The target was a PASTA domain-containing protein from Dactylosporangium.

Target sequence: MGTMSSIRLTRVPNLAGQTPAEATAALRAAGLELGVIREIGPAGTMVVLEQSTLAMTVAPVGTRVNLLVGRR

Starting nanobody, numbered sequentially: QVQLVESGGGLVQAGDSLRLSCAASGLISSIRVYGWFRQAPGREREFVASILSSGDATYGTDSVKGRFAISRDNAKNTMYLQMNSLKPEDTAVYYCAAARRGSSGNPATYWGQGTQVTVSS

Folding the sequences together gives this model.
Amino acid sequence: MGTMSSIRLTRVPNLAGQTPAEATAALRAAGLELGVIREIGPAGTMVVLEQSTLAMTVAPVGTRVNLLVGRR
Amino acid sequence: QVQLVESGGGLVQAGDSLRLSCAASGLISSIRVYGWFRQAPGREREFVASILSSGDATYGTDSVKGRFAISRDNAKNTMYLQMNSLKPEDTAVYYCAAARRGSSGNPATYWGQGTQVTVSS
Repeated sequence: MGTMSSIRLTRVPNLAGQTPAEATAALRAAGLELGVIREIGPAGTMVVLEQSTLAMTVAPVGTRVNLLVGRR
Repeated sequence: QVQLVESGGGLVQAGDSLRLSCAASGLISSIRVYGWFRQAPGREREFVASILSSGDATYGTDSVKGRFAISRDNAKNTMYLQMNSLKPEDTAVYYCAAARRGSSGNPATYWGQGTQVTVSS
């Protein structure tokens, strides 16, 4: 078959409020990869504040998702 | 309410460059993430690129990463997608999207109307 290969797609989970460990697991379960994690604000228990690939949208399998994390 | 307006699309030849713009207006102070998506006929709308408030960018595929660059100008409330070395496979309607900083609930996502990019061989 001489057709162009299809890019496999997956739905991006909502990571807001998850810990970095939970977010990493959710990304991998969706076929995505963790990208850069940036921390902001004072030290403490960190949760995801922003995710680079928008929740509930479609992205290619293997897309790296960057996270901005900080205190609640 | 947030409005996103794309511009810069058009018909170009393979190998050409285009720069897309996405101007944001309205209650934009809470918007933290901007992104570009594209939809070709008969295909699902797919992620192309996004940029966090930190300036960190990510791209959907390796083919896009080497050719496209996302940036934002916070003073102008505008996001850009520089598209270089365009290929016929890049032909699609390109949509700007924006989202608020996440919470335990669903984040609000805003979409532009789309701008057509057509790359002829």

All structures and binding outcomes here were computed, not measured.

## Trial 1: positions 57, 58 and 101

In the presence of A57->V/T58->D/R101->V, predicted binding appeared greatly diminished relative to the starting design. In the binder, T58 had hydrogen-bonded to the backbone of target R64, A57 had grazed target N66, and R101 had rested against target L49 and E50. The variant could not be placed reliably, and no single substitution could be blamed.

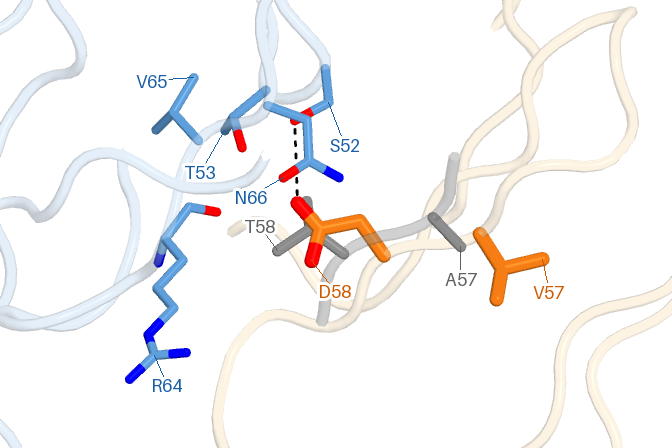
T58->D/A57->V, with old side chains in gray, new ones in orange, and target S52, T53, R64, V65 and N66 in blue. Only one of the repeated predictions is pictured each time, with dashes for its possible hydrogen bonds; the discussion ignores those that don't recur across predictions.

## Trial 2: position 103

The S103->I variant seemed, in the prediction, to bind far less strongly than the starting design. Binder S103, in CDR3, had made no consistent contact, and the variant had no dependable binding mode, so the contacts did not explain the loss.

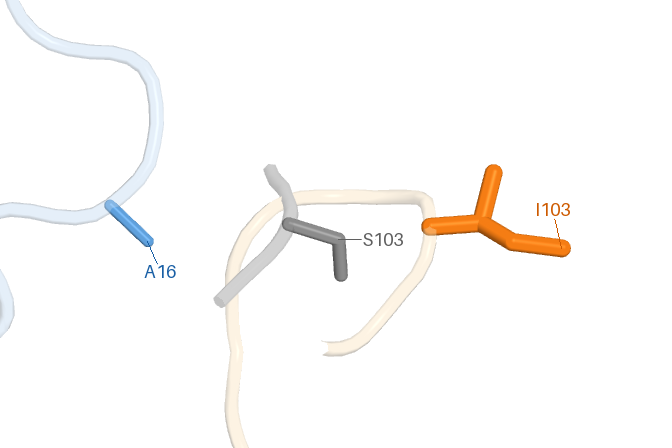
S103->I near target A16, overlaid on the earlier design's pose.

## Trial 3: positions 53, 57 and 58

There was reason to expect that S53->F/A57->Q/T58->L made binding much weaker than at the start. In CDR2, S53 and A57 had only brushed target L68 and N66, respectively. No reliable complex emerged, perhaps because of the added bulk, or because leucine lacked the hydroxyl that had bonded to target R64.

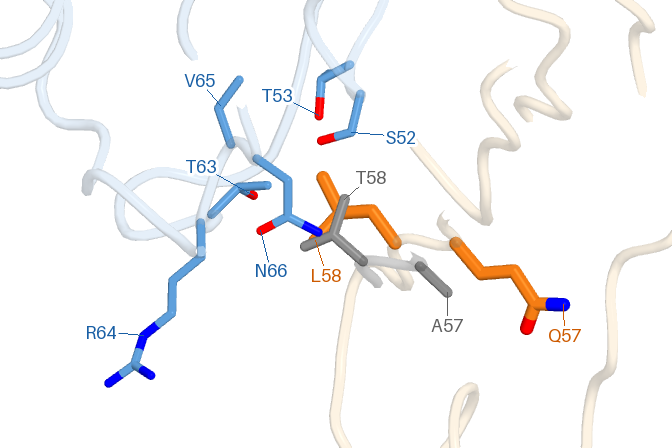
T58->L/A57->Q beside target T63, R64 and N66.

## Trial 4: position 58

With T58->S, predicted binding appeared greatly enhanced, and this variant became the best design so far. Serine kept the hydrogen bond from CDR2 to the backbone of target R64, so that contact alone did not explain the gain. Shedding threonine's methyl group may have let the hydroxyl fit more comfortably.

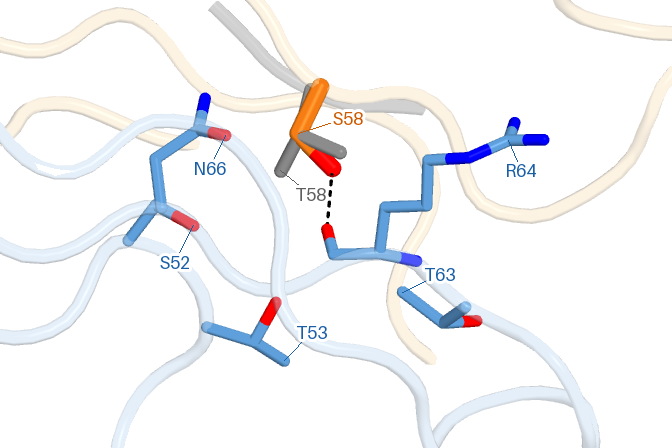
T58->S beside target T63, R64 and N66.

## Trial 5: positions 54, 101 and 106

As modelled, the S54->Y/R101->G/N106->D variant seemed to bind less strongly than the T58->S design. Tyrosine extended binder position 54 from target R38 to I40 and L68, and binder S53 and G102 gained backbone hydrogen bonds. In CDR3, however, glycine gave up most of the contact with target L49, and aspartate lost the hydrogen bond to target N14. Binder V33, F37 and D56 also lost packing, and together these costs probably outweighed the gains.

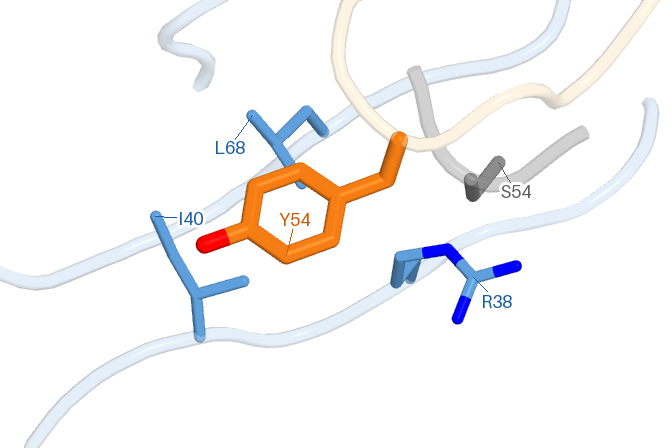
S54->Y with target R38, I40 and L68.

## Trial 6: positions 56, 58 and 105

D56->G/S58->P/G105->P was expected to make binding much weaker than in the best design so far. It removed the binder groups that had formed a salt bridge with target R38 and a hydrogen bond with target R64. Proline may also have distorted CDR3 where the G105 backbone had bonded to target N14, but no trustworthy structure was available to check this.

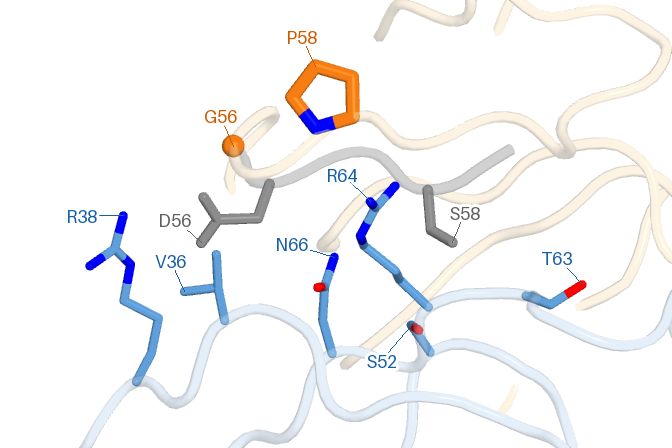
S58->P/D56->G near target V36, R38 and R64, overlaid on the earlier design's pose.

## Trial 7: positions 32, 50 and 58

In the presence of R32->G/S50->N/S58->G, computed binding fell far below that of the best design so far. R32 in CDR1 had lain against target I40, E50 and L68, whereas glycine only skimmed E50. Binder N50 preserved the hydrogen bond to the target S52 backbone, but G58 lost the one to target R64. A new salt bridge between binder R101 and target E50 apparently could not compensate.

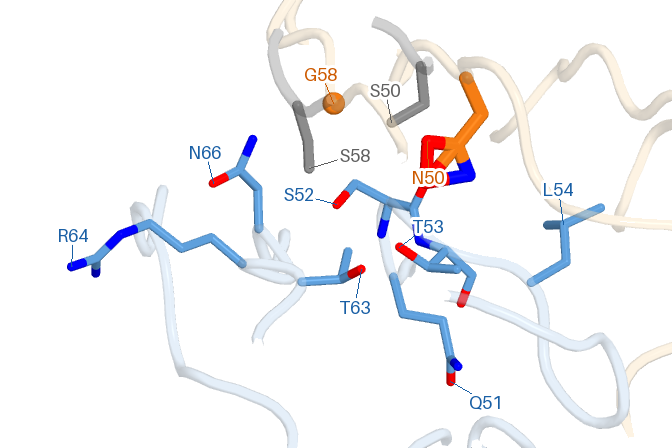
S50->N/S58->G with target S52, R64 and N66.

## Trial 8: position 58

The S58->V variant seemed, by prediction, to bind far less strongly than the best design so far, and found no convincing placement. Valine resembles threonine in shape but has no hydroxyl to offer the backbone of target R64. This lone substitution therefore suggested that the hydrogen bond mattered, consistent with the earlier variants that lacked a hydroxyl here.

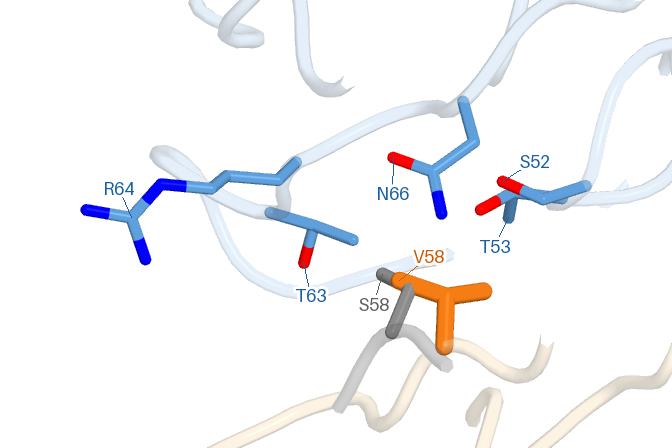
S58->V beside target T63, R64 and N66.

## Trial 9: positions 50, 52 and 109

There was reason to expect much weaker binding from S50->P/L52->T/T109->V than from the best design so far. Binder S50 had hydrogen-bonded to target S52, L52 had nestled against target S52, N66 and L68, and T109 had just reached target L54. The new contacts were uncertain, but losing a hydroxyl at 50 and hydrophobic surface at 52 plausibly loosened CDR2.

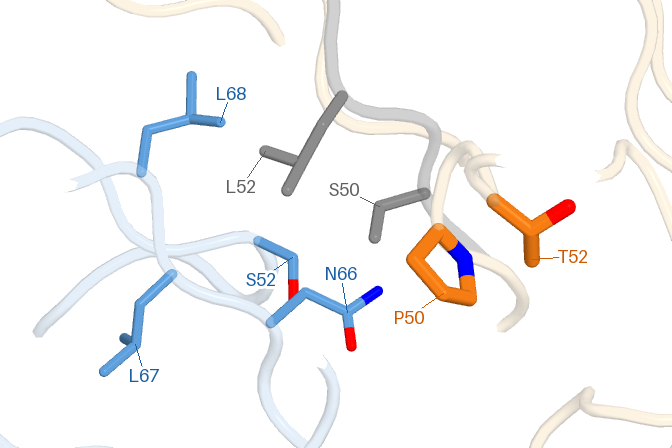
L52->T/S50->P near target S52, N66, L67 and L68, overlaid on the earlier design's pose.

## Trial 10: positions 58, 100 and 105

With S58->P/R100->K/G105->P, modelled binding appeared sharply diminished against the best design so far, with no reliable pose. Binder R100 had scarcely met target E50, and lysine kept its charge. The prolines were likelier causes, since they replaced residues that had hydrogen-bonded to target R64 and N14.

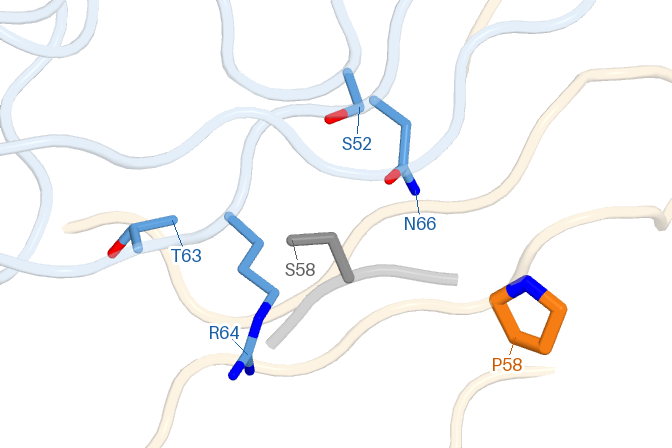
S58->P near target T63, R64 and N66, overlaid on the earlier design's pose.

## Trial 11: positions 53, 56 and 59

The S53->E/D56->P/Y59->E variant was predicted to bind far less strongly than the best design so far. In CDR2, P56 still met target V36 but lost the packing and salt bridge with target R38. Neither glutamate kept the faint earlier contacts with target L68 and T63. Binder A99 gained contact with target L54, while W111 left target T57. Losing the charge pair probably contributed.

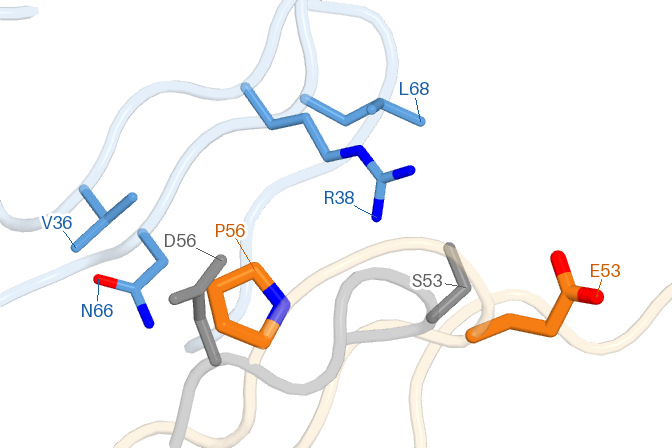
D56->P/S53->E with target V36, R38, N66 and L68.

## Trial 12: positions 52, 56 and 99

L52->R/D56->E/A99->V was expected to leave binding much weaker than in the best design so far. The complex could not be modelled with confidence. Arginine brought charge to where binder L52 had met target L68, and the longer glutamate may have misaligned the salt bridge to target R38. Binder A99 had only lightly contacted target E50 and L54.

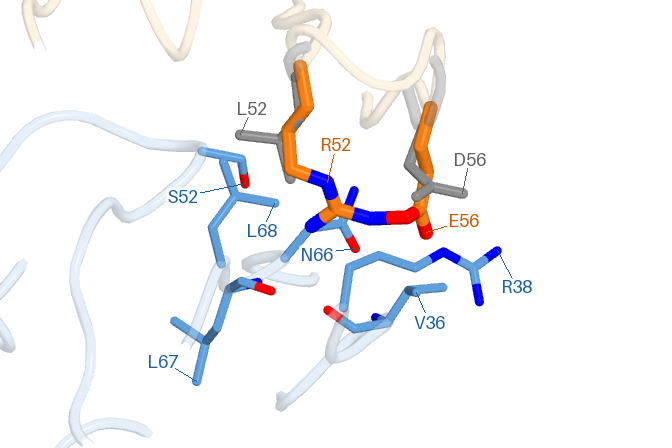
L52->R/D56->E near target R38, N66 and L68, overlaid on the earlier design's pose.

## Trial 13: positions 54 and 107

In the presence of S54->L/P107->G, predicted binding appeared diminished relative to the T58->S design. Binder L54 kept contact with target R38 and added L68, while G107 lost a marginal contact with target N14. Binder D56 shifted its packing from target R38 to N66, and binder S53 and R101 gained contacts with target E50. These changes did not clearly explain the decline.

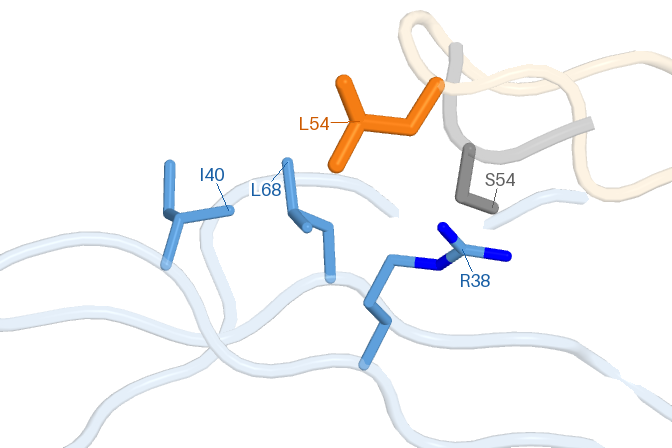
S54->L with target R38, I40 and L68.

## Trial 14: positions 52, 57 and 109

As computed, the L52->F/A57->P/T109->D variant seemed to bind more strongly than the best design so far, and replaced it. Binder F52 retained target S52, N66 and L68 and spread onto E50, Q51 and L67. P57 kept a backbone hydrogen bond to target N66, possibly stiffening CDR2, while D109 made no lasting contact. The backbones of binder D56 and G102 gained bonds to target N66 and E50, respectively, and R101 left target L49. The aromatic ring was a plausible contributor, though never tested alone.

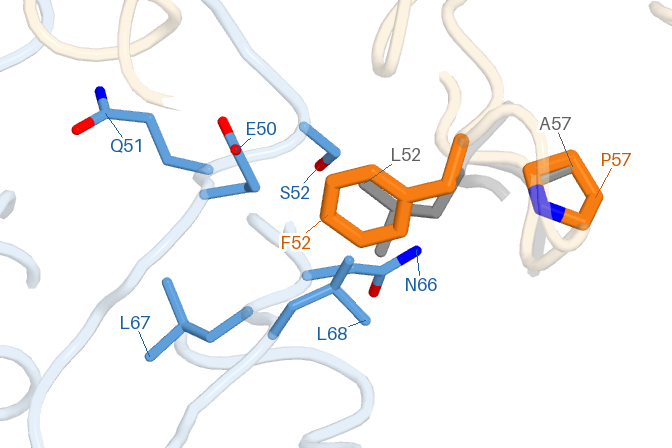
L52->F/A57->P with target E50, Q51, S52, N66, L67 and L68.

## Trial 15: positions 33, 50 and 105

There was reason to expect that V33->L/S50->H/G105->N made binding much weaker than in the trial 14 design. Binder V33 had sat against target S52 and L54, S50 had bonded to the target S52 backbone, and G105 had grazed target N14, Q51 and A55. Each replacement was larger, suggesting crowding, although the variant's placement was unresolved.

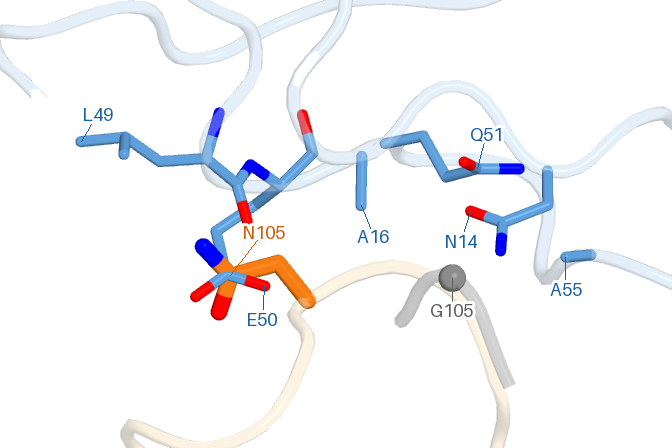
G105->N near target N14, Q51 and A55, overlaid on the earlier design's pose.

## Trial 16: positions 54 and 107

With S54->L/P107->G added to the trial 14 design, predicted binding appeared enhanced, and both substitutions were kept. Binder S54 had only brushed target L68, whereas leucine lay against target R38 and L68 and hydrogen-bonded through its backbone to R38. G107 skimmed target L54, A55 and M56. Binder D62 gained a salt bridge with target R64, although D56 lost packing against target R38. The same pair had fared worse in trial 13, so its value apparently depended on the substitutions adopted since.

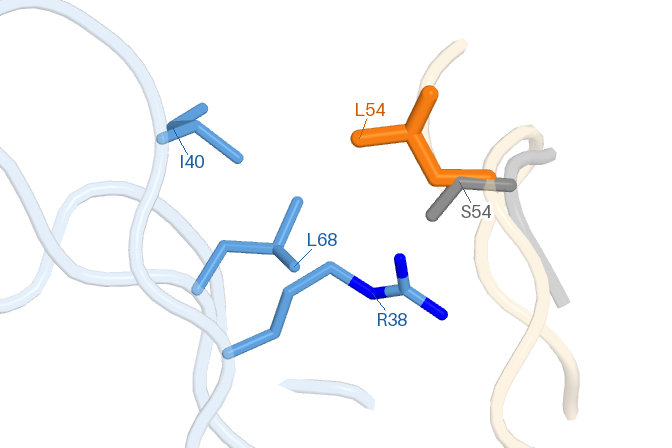
S54->L with target R38, I40 and L68.

## What the predictions favored

The best design overall carried L52->F/S54->L/A57->P/T58->S/P107->G/T109->D. Its interface was confidently modelled, and it was predicted to bind far better than the start.

Final sequence: QVQLVESGGGLVQAGDSLRLSCAASGLISSIRVYGWFRQAPGREREFVASIFSLGDPSYGTDSVKGRFAISRDNAKNTMYLQMNSLKPEDTAVYYCAAARRGSSGNGADYWGQGTQVTVSS

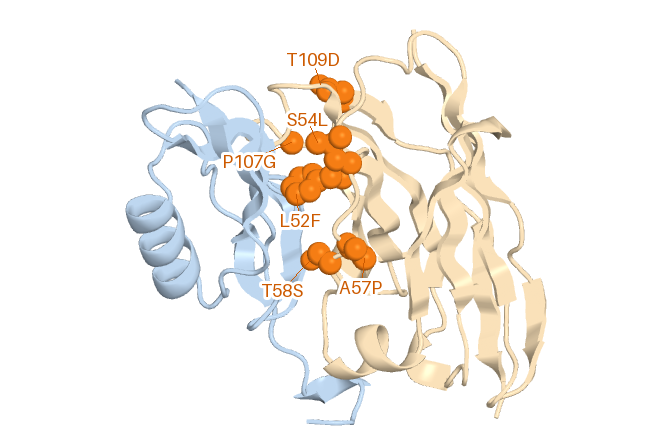
The final complex, with the target pale blue, the binder pale orange and side chains that differ from the start as orange spheres.

The predictions favored an interface centered on CDR2. The clearest preference was for serine at binder position 58, offering a small hydroxyl to the target R64 backbone. Combined substitutions supported an aromatic ring at 52 against target E50–S52 and N66–L68, proline at 57 and, in that setting, leucine at 54 with glycine at 107. Every improved design retained binder D56 opposite target R38, S50 against the target S52 backbone, and R32 and V33 in CDR1. Framework F37 and F47 supplied hydrophobic packing, E44 and D62 paired with target arginines, and CDR3 residues G102 and S104 added hydrogen bonds, though none of these was varied.

The predictions disfavored losing the hydroxyl at binder position 58 or placing isoleucine at 103. Less certainly, they argued against polar residues at 52, replacing D56, trimming R32, or putting larger or stiffer residues in place of G105 beside target N14.